Student: The target is human Contactin-4, an Ig-like C2-type domain: PKIEVQFPETVPTAKGATVKLECFALGNPVPTIIWRRADGKPIARKARRHKSNGILEIPNFQQEDAGLYECVAENSRGKNVARGQLT

The starting antibody Fv, numbered sequentially along its heavy (H:) and light (L:) chains, is: VH: EVQLVESGGGLVQPGGSLRLSCAASGYTFNRRMLHWVRQAPGKGLEWIGGISPRFDVTIFSPKFKGRFTISADTSKNTAYLQMNSLRAEDTAVYYCARVYSFLSLDYWGQGTLVTVSS VL: DIQMTQSPSSLSASVGDRVTITCRASSSDDDSFVHWYQQKPGKAPKLLIYSTDTLYSGVPSRFSGSRSGTDFTLTISSLQPEDFATYYCQQFDYSSRQWTFGQGTKVEIK

Tutor: All structures and binding outcomes here are predicted, not measured.

Student: H:Ser101 in CDR-H3 grazes target Glu22. Should I expect serine 101 to threonine to boost binding?

Tutor: No, expect no real change. Threonine also just grazes Glu22, so its extra methyl apparently adds little.

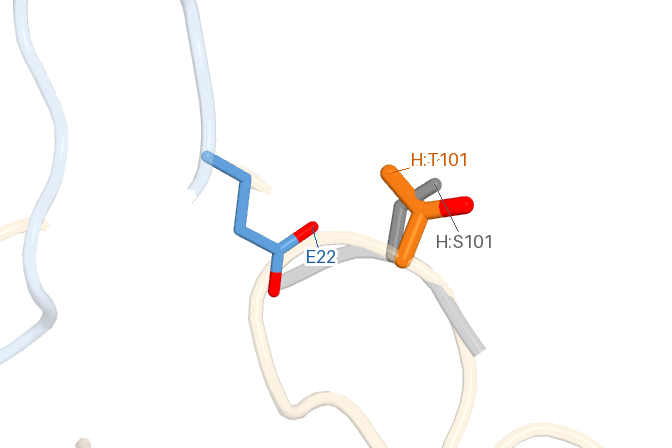
H:Ser101 to threonine near target Glu22, with the old side chain gray, the new orange and target residues blue. Throughout, dashed lines are the polar contacts of just the one model drawn; the text goes by what most predictions agree on, which may be fewer bonds.

Student: L:Asp30 in CDR-L1 brushes target His50 and Lys51. Rate aspartate 30 to glutamine for binding.

Tutor: Neutral, most likely. Glutamine finds no steady contact, suggesting the charge contributes little.

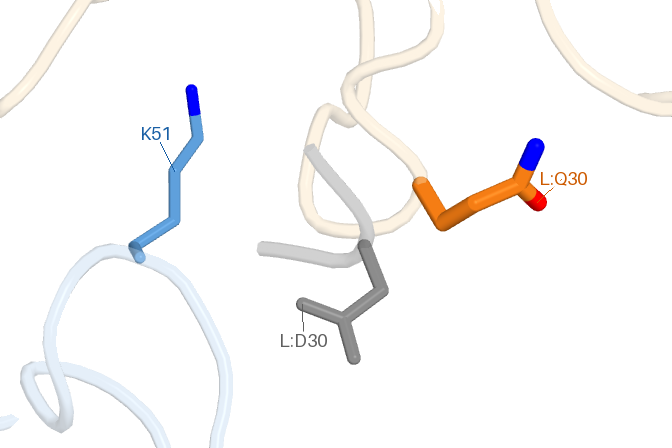
L:Asp30 to glutamine near target Lys51.

Student: L:Tyr94 in CDR-L3 rests against target Phe24 and Ser52. Does tyrosine 94 to leucine undermine the incumbent?

Tutor: No, it is predicted to keep pace. Leucine retains only Ser52, but L:Trp99 reaches Phe24 and L:Ser51 gains a backbone hydrogen bond with target Lys20, perhaps compensating.

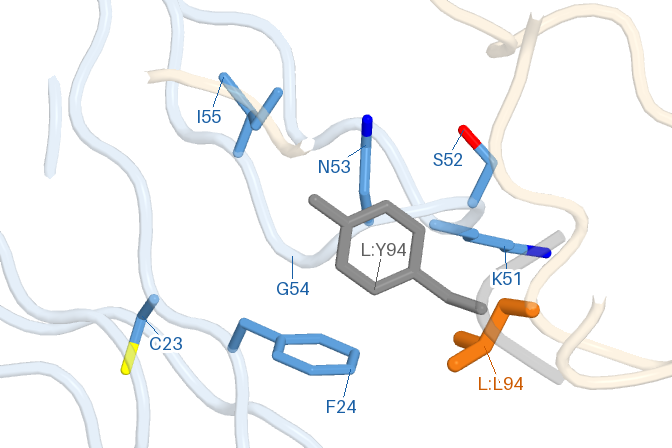
L:Tyr94 to leucine near target Phe24 and Ser52.

Student: H:Met33 lies against target Glu4, H:Val57 against target Leu26, and L:Asp30 brushes target His50 and Lys51. With methionine 33 to lysine, valine 57 to proline and aspartate 30 to asparagine, is affinity gained or lost?

Tutor: Much is lost in the prediction, and no reliable binding arrangement emerges. Proline might distort CDR-H2, but the three mutations cannot be separated.

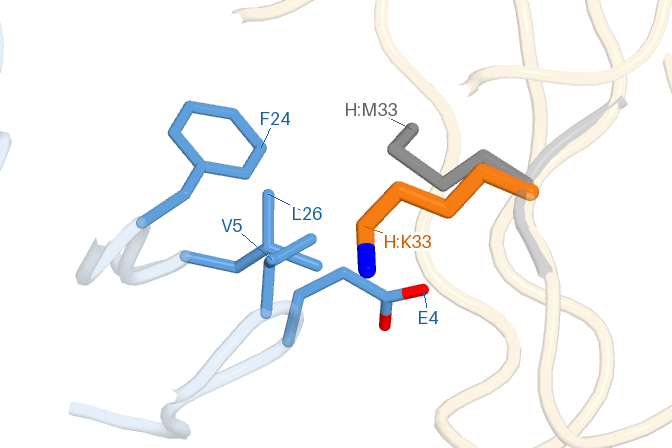
H:Met33 to lysine near target Glu4, with the variant laid onto the earlier design's pose.

Student: H:Ile59 contacts target Leu26, L:Ser51 hydrogen-bonds to target Lys20, and L:Tyr94 meets target Phe24 and Ser52. Should I expect a boost from isoleucine 59 to histidine, serine 51 to aspartate and tyrosine 94 to phenylalanine?

Tutor: No, expect a decline. The binder's placement is too uncertain for contacts to explain it.

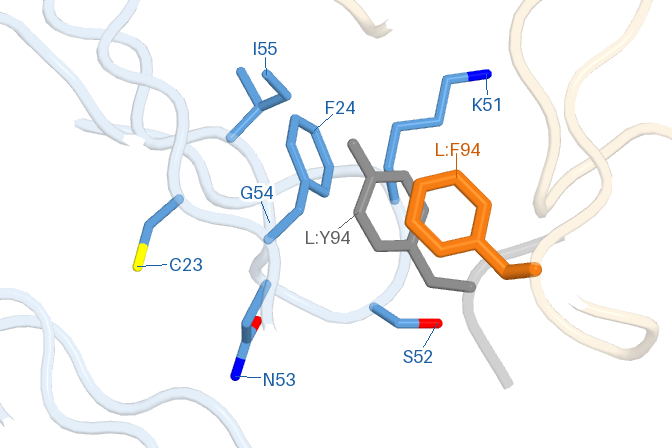
L:Tyr94 to phenylalanine near target Phe24 and Ser52.

Student: H:Phe55 in CDR-H2 covers target Lys2, Ile3 and Glu4. Rate phenylalanine 55 to tryptophan.

Tutor: Probably neutral. Tryptophan packs only against Lys2, so the larger ring seems tolerated without being useful.

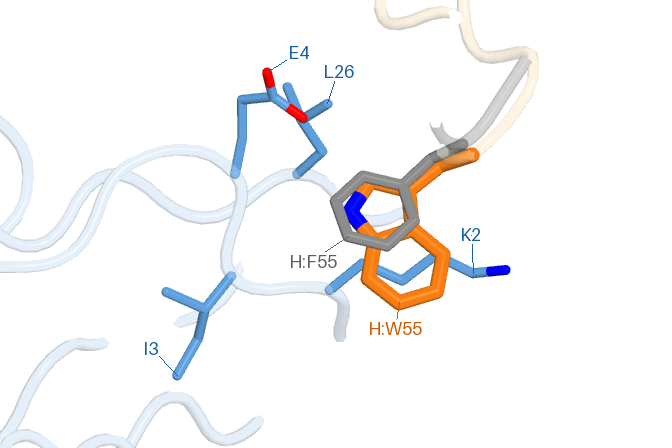
H:Phe55 to tryptophan near target Lys2, Ile3 and Glu4.

Student: At that same contact, does phenylalanine 55 to tyrosine undermine the incumbent?

Tutor: No, predicted binding holds level. Tyrosine keeps Lys2 and hydrogen-bonds to the Ile3 backbone, possibly offsetting lost packing. All three aromatics serve similarly.

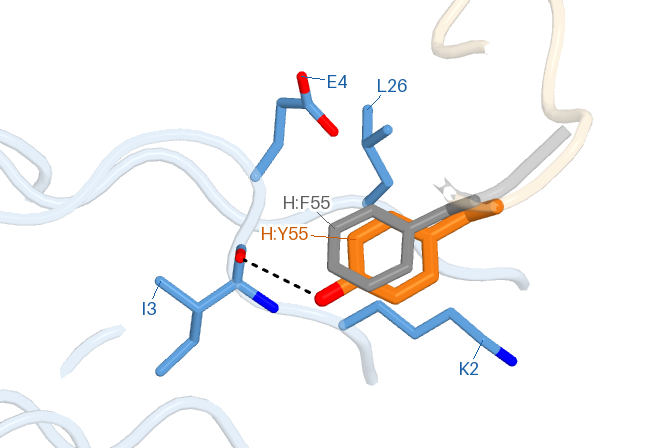
H:Phe55 to tyrosine near target Lys2, Ile3 and Glu4.

Student: L:Ser32 in CDR-L1 skims target Asn53. Tell me whether serine 32 to glycine gains or loses affinity.

Tutor: It gains predicted affinity and becomes the incumbent. Glycine only skims target His50, while L:Ser51 adds a backbone hydrogen bond with target Lys20. That bond also appears in round three without a gain, so glycine's backbone freedom may matter more, letting the loop settle.

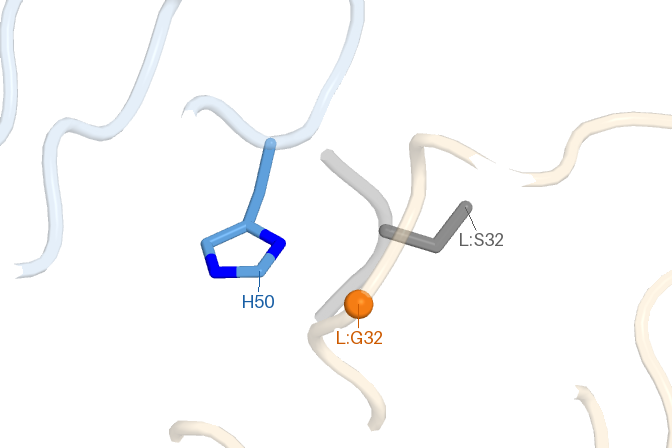
L:Ser32 to glycine near target His50, with the old binder laid onto the new pose.

Student: L:Asp31 now lightly touches target His50, Lys51 and Ser52. Should I expect aspartate 31 to tyrosine to boost binding?

Tutor: Yes, a boost is likely, and it carries forward. Tyrosine makes a backbone hydrogen bond with His50, while H:Phe102 picks up target Leu21 and L:Phe33 target Glu57. Replacing a poorly engaged charge may seat the neighboring rings better.

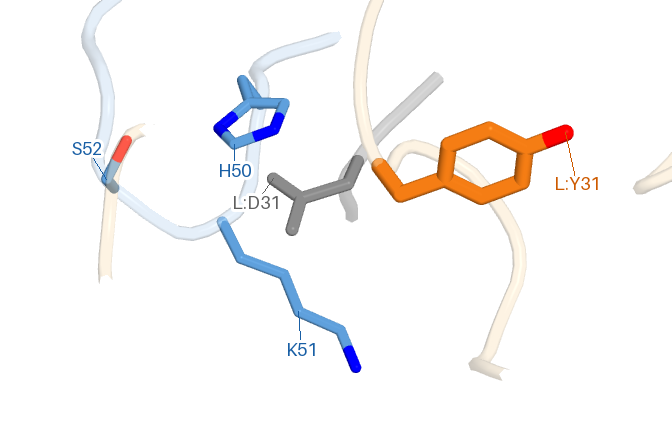
L:Asp31 to tyrosine near target His50, Lys51 and Ser52.

Student: H:Ser101 still grazes target Glu22. Rate serine 101 to glycine.

Tutor: Neutral, most likely. Glycine grazes it too, so, as with threonine, the side chain seems unimportant.

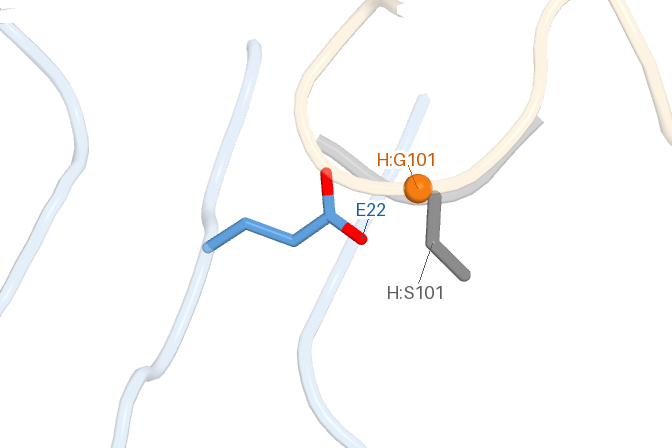
H:Ser101 to glycine near target Glu22.

Student: H:Arg32 brushes target Glu4, and L:Asp29 target Lys51. L:Arg97 lies against target Phe24 and Val30 and hydrogen-bonds to the Ala25 backbone. Do arginine 32 to leucine, aspartate 29 to tyrosine and arginine 97 to threonine undermine the incumbent?

Tutor: Yes, predicted binding weakens. Leucine and tyrosine remain marginal, threonine keeps only Phe24, and L:Ser51 loses a hydrogen bond to target Lys20. Arginine 97's lost reach is a plausible cause, though not isolated.

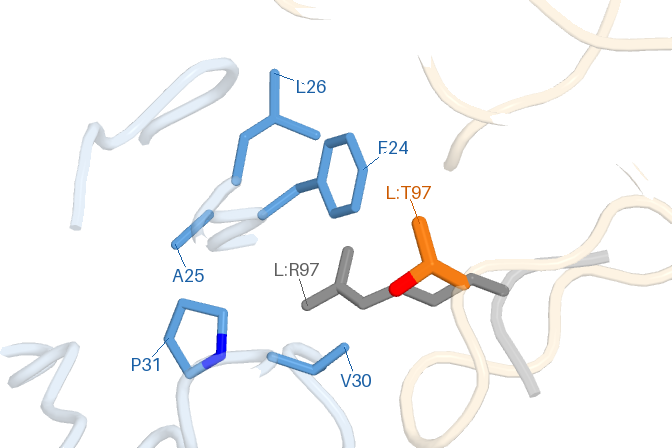
L:Arg97 to threonine near target Phe24, Ala25 and Val30.

Student: H:Phe102 covers target Lys20, Leu21, Glu22 and Ile55, with a backbone bond to Glu22. L:Tyr31 bonds with target His50, and L:Tyr94 covers target Phe24, Ser52, Gly54 and Ile55. Do phenylalanine 102 to tryptophan, tyrosine 31 to alanine and tyrosine 94 to glutamine gain or lose affinity?

Tutor: Predicted affinity falls sharply. Tryptophan keeps all but Leu21, alanine loses the His50 bond, and glutamine shifts to Lys51 and Ser52, bonding backbone to backbone with the latter. Removing two rings may strip too much packing, but no single mutation can be blamed.

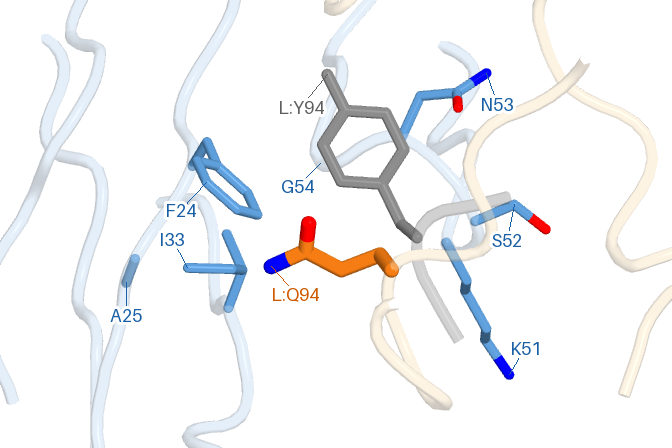
L:Tyr94 to glutamine near target Phe24, Lys51 and Ser52.

Student: H:Arg54 skims target Ile3 and Glu4, L:Asp29 skims target Lys51, and L:Arg97 holds target Phe24, Ala25 and Val30. Should I expect a boost from arginine 54 to glycine, aspartate 29 to proline and arginine 97 to serine?

Tutor: No, expect a steep decline. None of the replacements makes steady contact, and new hydrogen bonds from H:Asn30 and H:Ser52 to target Lys2 apparently cannot compensate. Shortening L:Arg97 again accompanies a loss, though again in company.

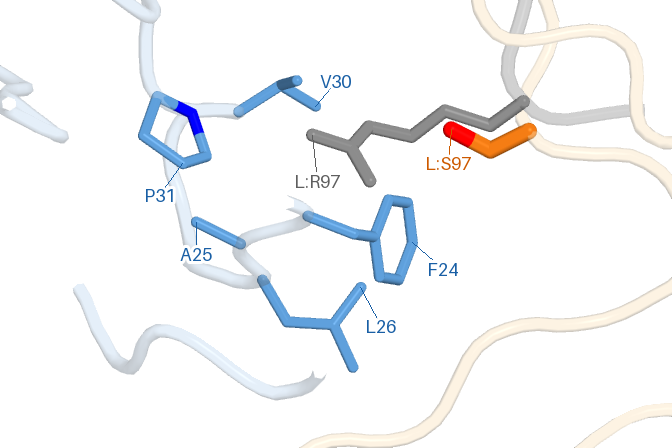
L:Arg97 to serine near target Phe24, Ala25 and Val30.

Student: H:Leu103 in CDR-H3 sits against target Phe24. Rate leucine 103 to isoleucine.

Tutor: Harmful, most likely. Isoleucine keeps Phe24 and adds a backbone bond with target Glu22, while H:Met33 leaves Phe24 and L:Tyr31 loses its bond with target His50. Branching close to the backbone may fit poorly here.

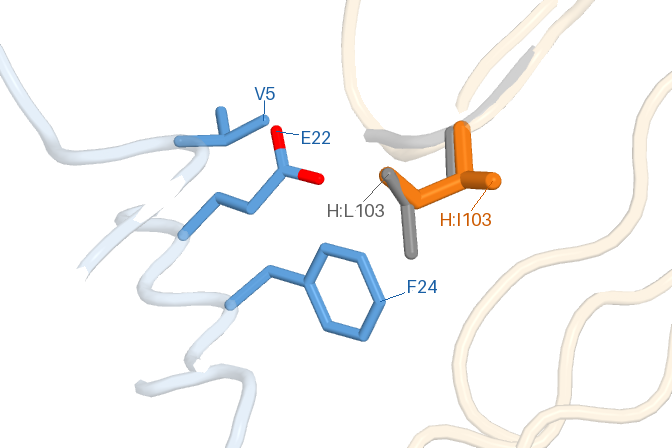
H:Leu103 to isoleucine near target Glu22 and Phe24.

Student: H:Val57 in CDR-H2 touches target Leu26. Does valine 57 to tyrosine undermine the incumbent?

Tutor: No, it should keep pace. Tyrosine retains Leu26 and hydrogen-bonds to the target's Gly27 backbone, while L:Tyr31 trades its His50 bond for packing against target Arg48. The position evidently has room, but bulk brings no net benefit.

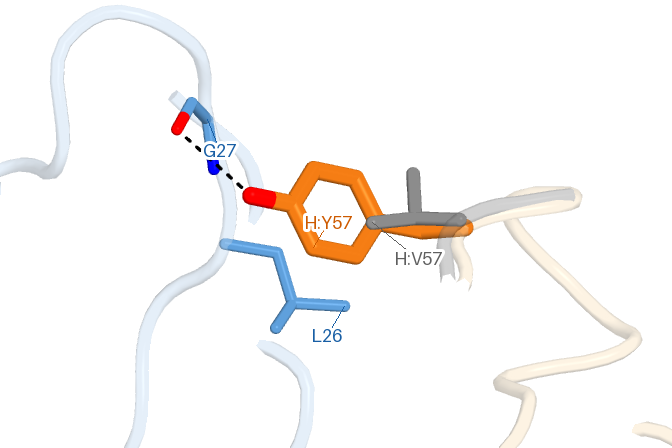
H:Val57 to tyrosine near target Leu26 and Gly27.

Student: H:Val57 touches target Leu26, H:Val99 has no steady partner, and H:Leu103 meets target Phe24. Tell me whether valine 57 to glutamate, valine 99 to phenylalanine and leucine 103 to glutamine gain or lose affinity.

Tutor: They gain predicted affinity, and all three carry forward. Glutamate keeps Leu26 and forms a salt bridge with target Lys2, phenylalanine reaches target Val5, and glutamine hydrogen-bonds to target Glu22, as does L:Tyr94. Matching charged and nonpolar partners plausibly outweighs the lost bonds from L:Tyr31 to His50 and L:Arg97 to Ala25, though the credit cannot be divided.

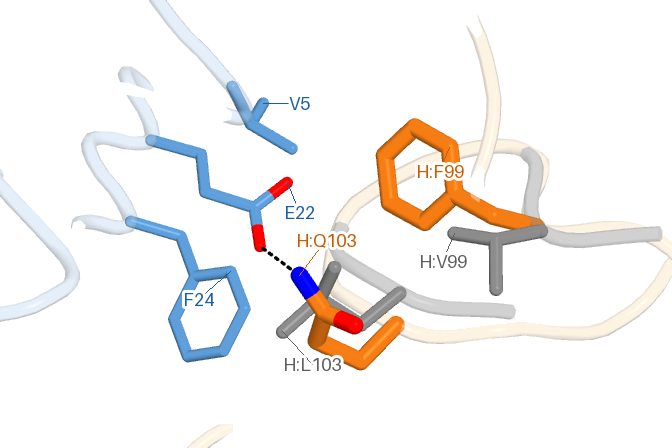
H:Leu103 to glutamine and H:Val99 to phenylalanine near target Val5, Glu22 and Phe24.

Student: H:Arg54 now hydrogen-bonds to the backbone of target Ile3 and Glu4, H:Glu57 engages target Lys2 and Leu26, and L:Phe92 meets target Phe24. Should I expect a boost from arginine 54 to aspartate, glutamate 57 to arginine and phenylalanine 92 to tyrosine?

Tutor: No, expect a large drop. Aspartate makes no steady contact. Arginine keeps Leu26, bonds to the Lys2 backbone and forms a salt bridge with Glu4, and tyrosine keeps Phe24. However, H:Met33, H:Phe55 and H:Ile59 each lose packing. The two charge reversals may displace CDR-H2, though neither is tested alone.

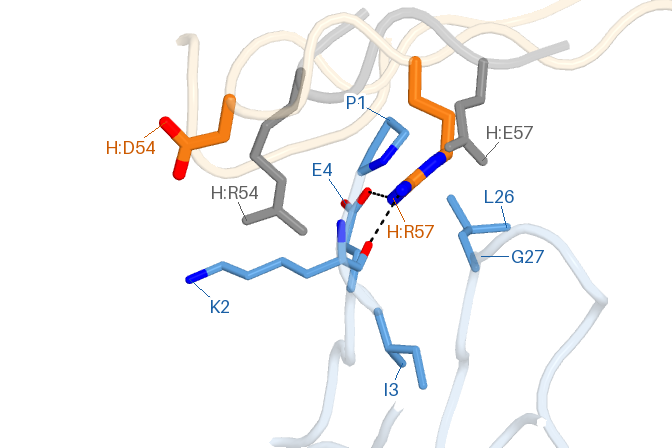
H:Glu57 to arginine and H:Arg54 to aspartate near target Lys2, Ile3, Glu4 and Leu26.

Student: Which design is best overall?

Tutor: The round sixteen design, carrying L:Tyr31, L:Gly32, H:Glu57, H:Phe99 and H:Gln103. It is predicted to bind far better than the start, with a confidently modelled interface: VH: EVQLVESGGGLVQPGGSLRLSCAASGYTFNRRMLHWVRQAPGKGLEWIGGISPRFDETIFSPKFKGRFTISADTSKNTAYLQMNSLRAEDTAVYYCARFYSFQSLDYWGQGTLVTVSS VL: DIQMTQSPSSLSASVGDRVTITCRASSSDDYGFVHWYQQKPGKAPKLLIYSTDTLYSGVPSRFSGSRSGTDFTLTISSLQPEDFATYYCQQFDYSSRQWTFGQGTKVEIK

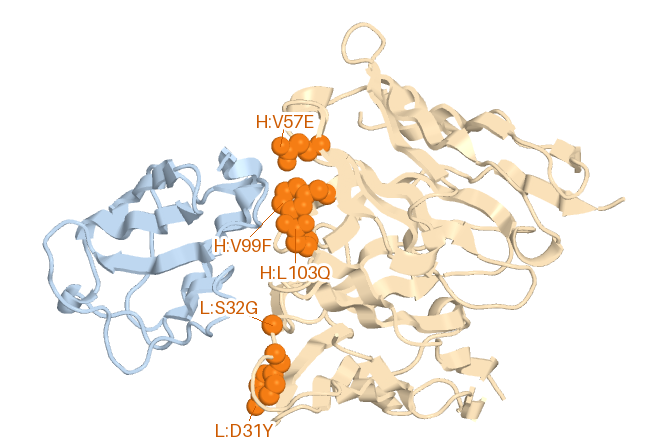
The final complex, with the target pale blue, the binder pale orange and side chains that differ from the start as orange spheres.

Student: What does this target want from a binder?

Tutor: The predictions favor aromatic and other nonpolar side chains across its strands. H:Ile59, L:Phe92, L:Tyr94 and the long arm of L:Arg97 surround target Phe24. H:Phe102 and L:Phe33 cover target Lys20 and Ile55, H:Phe99 meets target Val5, and an aromatic at H:55 lies over target Lys2.

They also favor polar partners for the target's charges: H:Glu57 for Lys2, H:Ser52 for Glu4, H:Gln103 and L:Tyr94 for Glu22, and L:Ser51, L:Asp53 and L:Thr54 for Lys20. H:Arg54 holds the target's backbone at Ile3 and Glu4. In CDR-L1, L:Gly32 and L:Tyr31 each improve predicted binding, perhaps indirectly, since neither keeps a firm final contact. H:101 and L:30 appear tolerant.

The predictions disfavor isoleucine at H:103. Less certainly, since these come only in combinations, they argue against shortening L:Arg97, replacing H:Arg54, reversing the charge of H:Glu57, or removing the L:Tyr31 and L:Tyr94 rings together.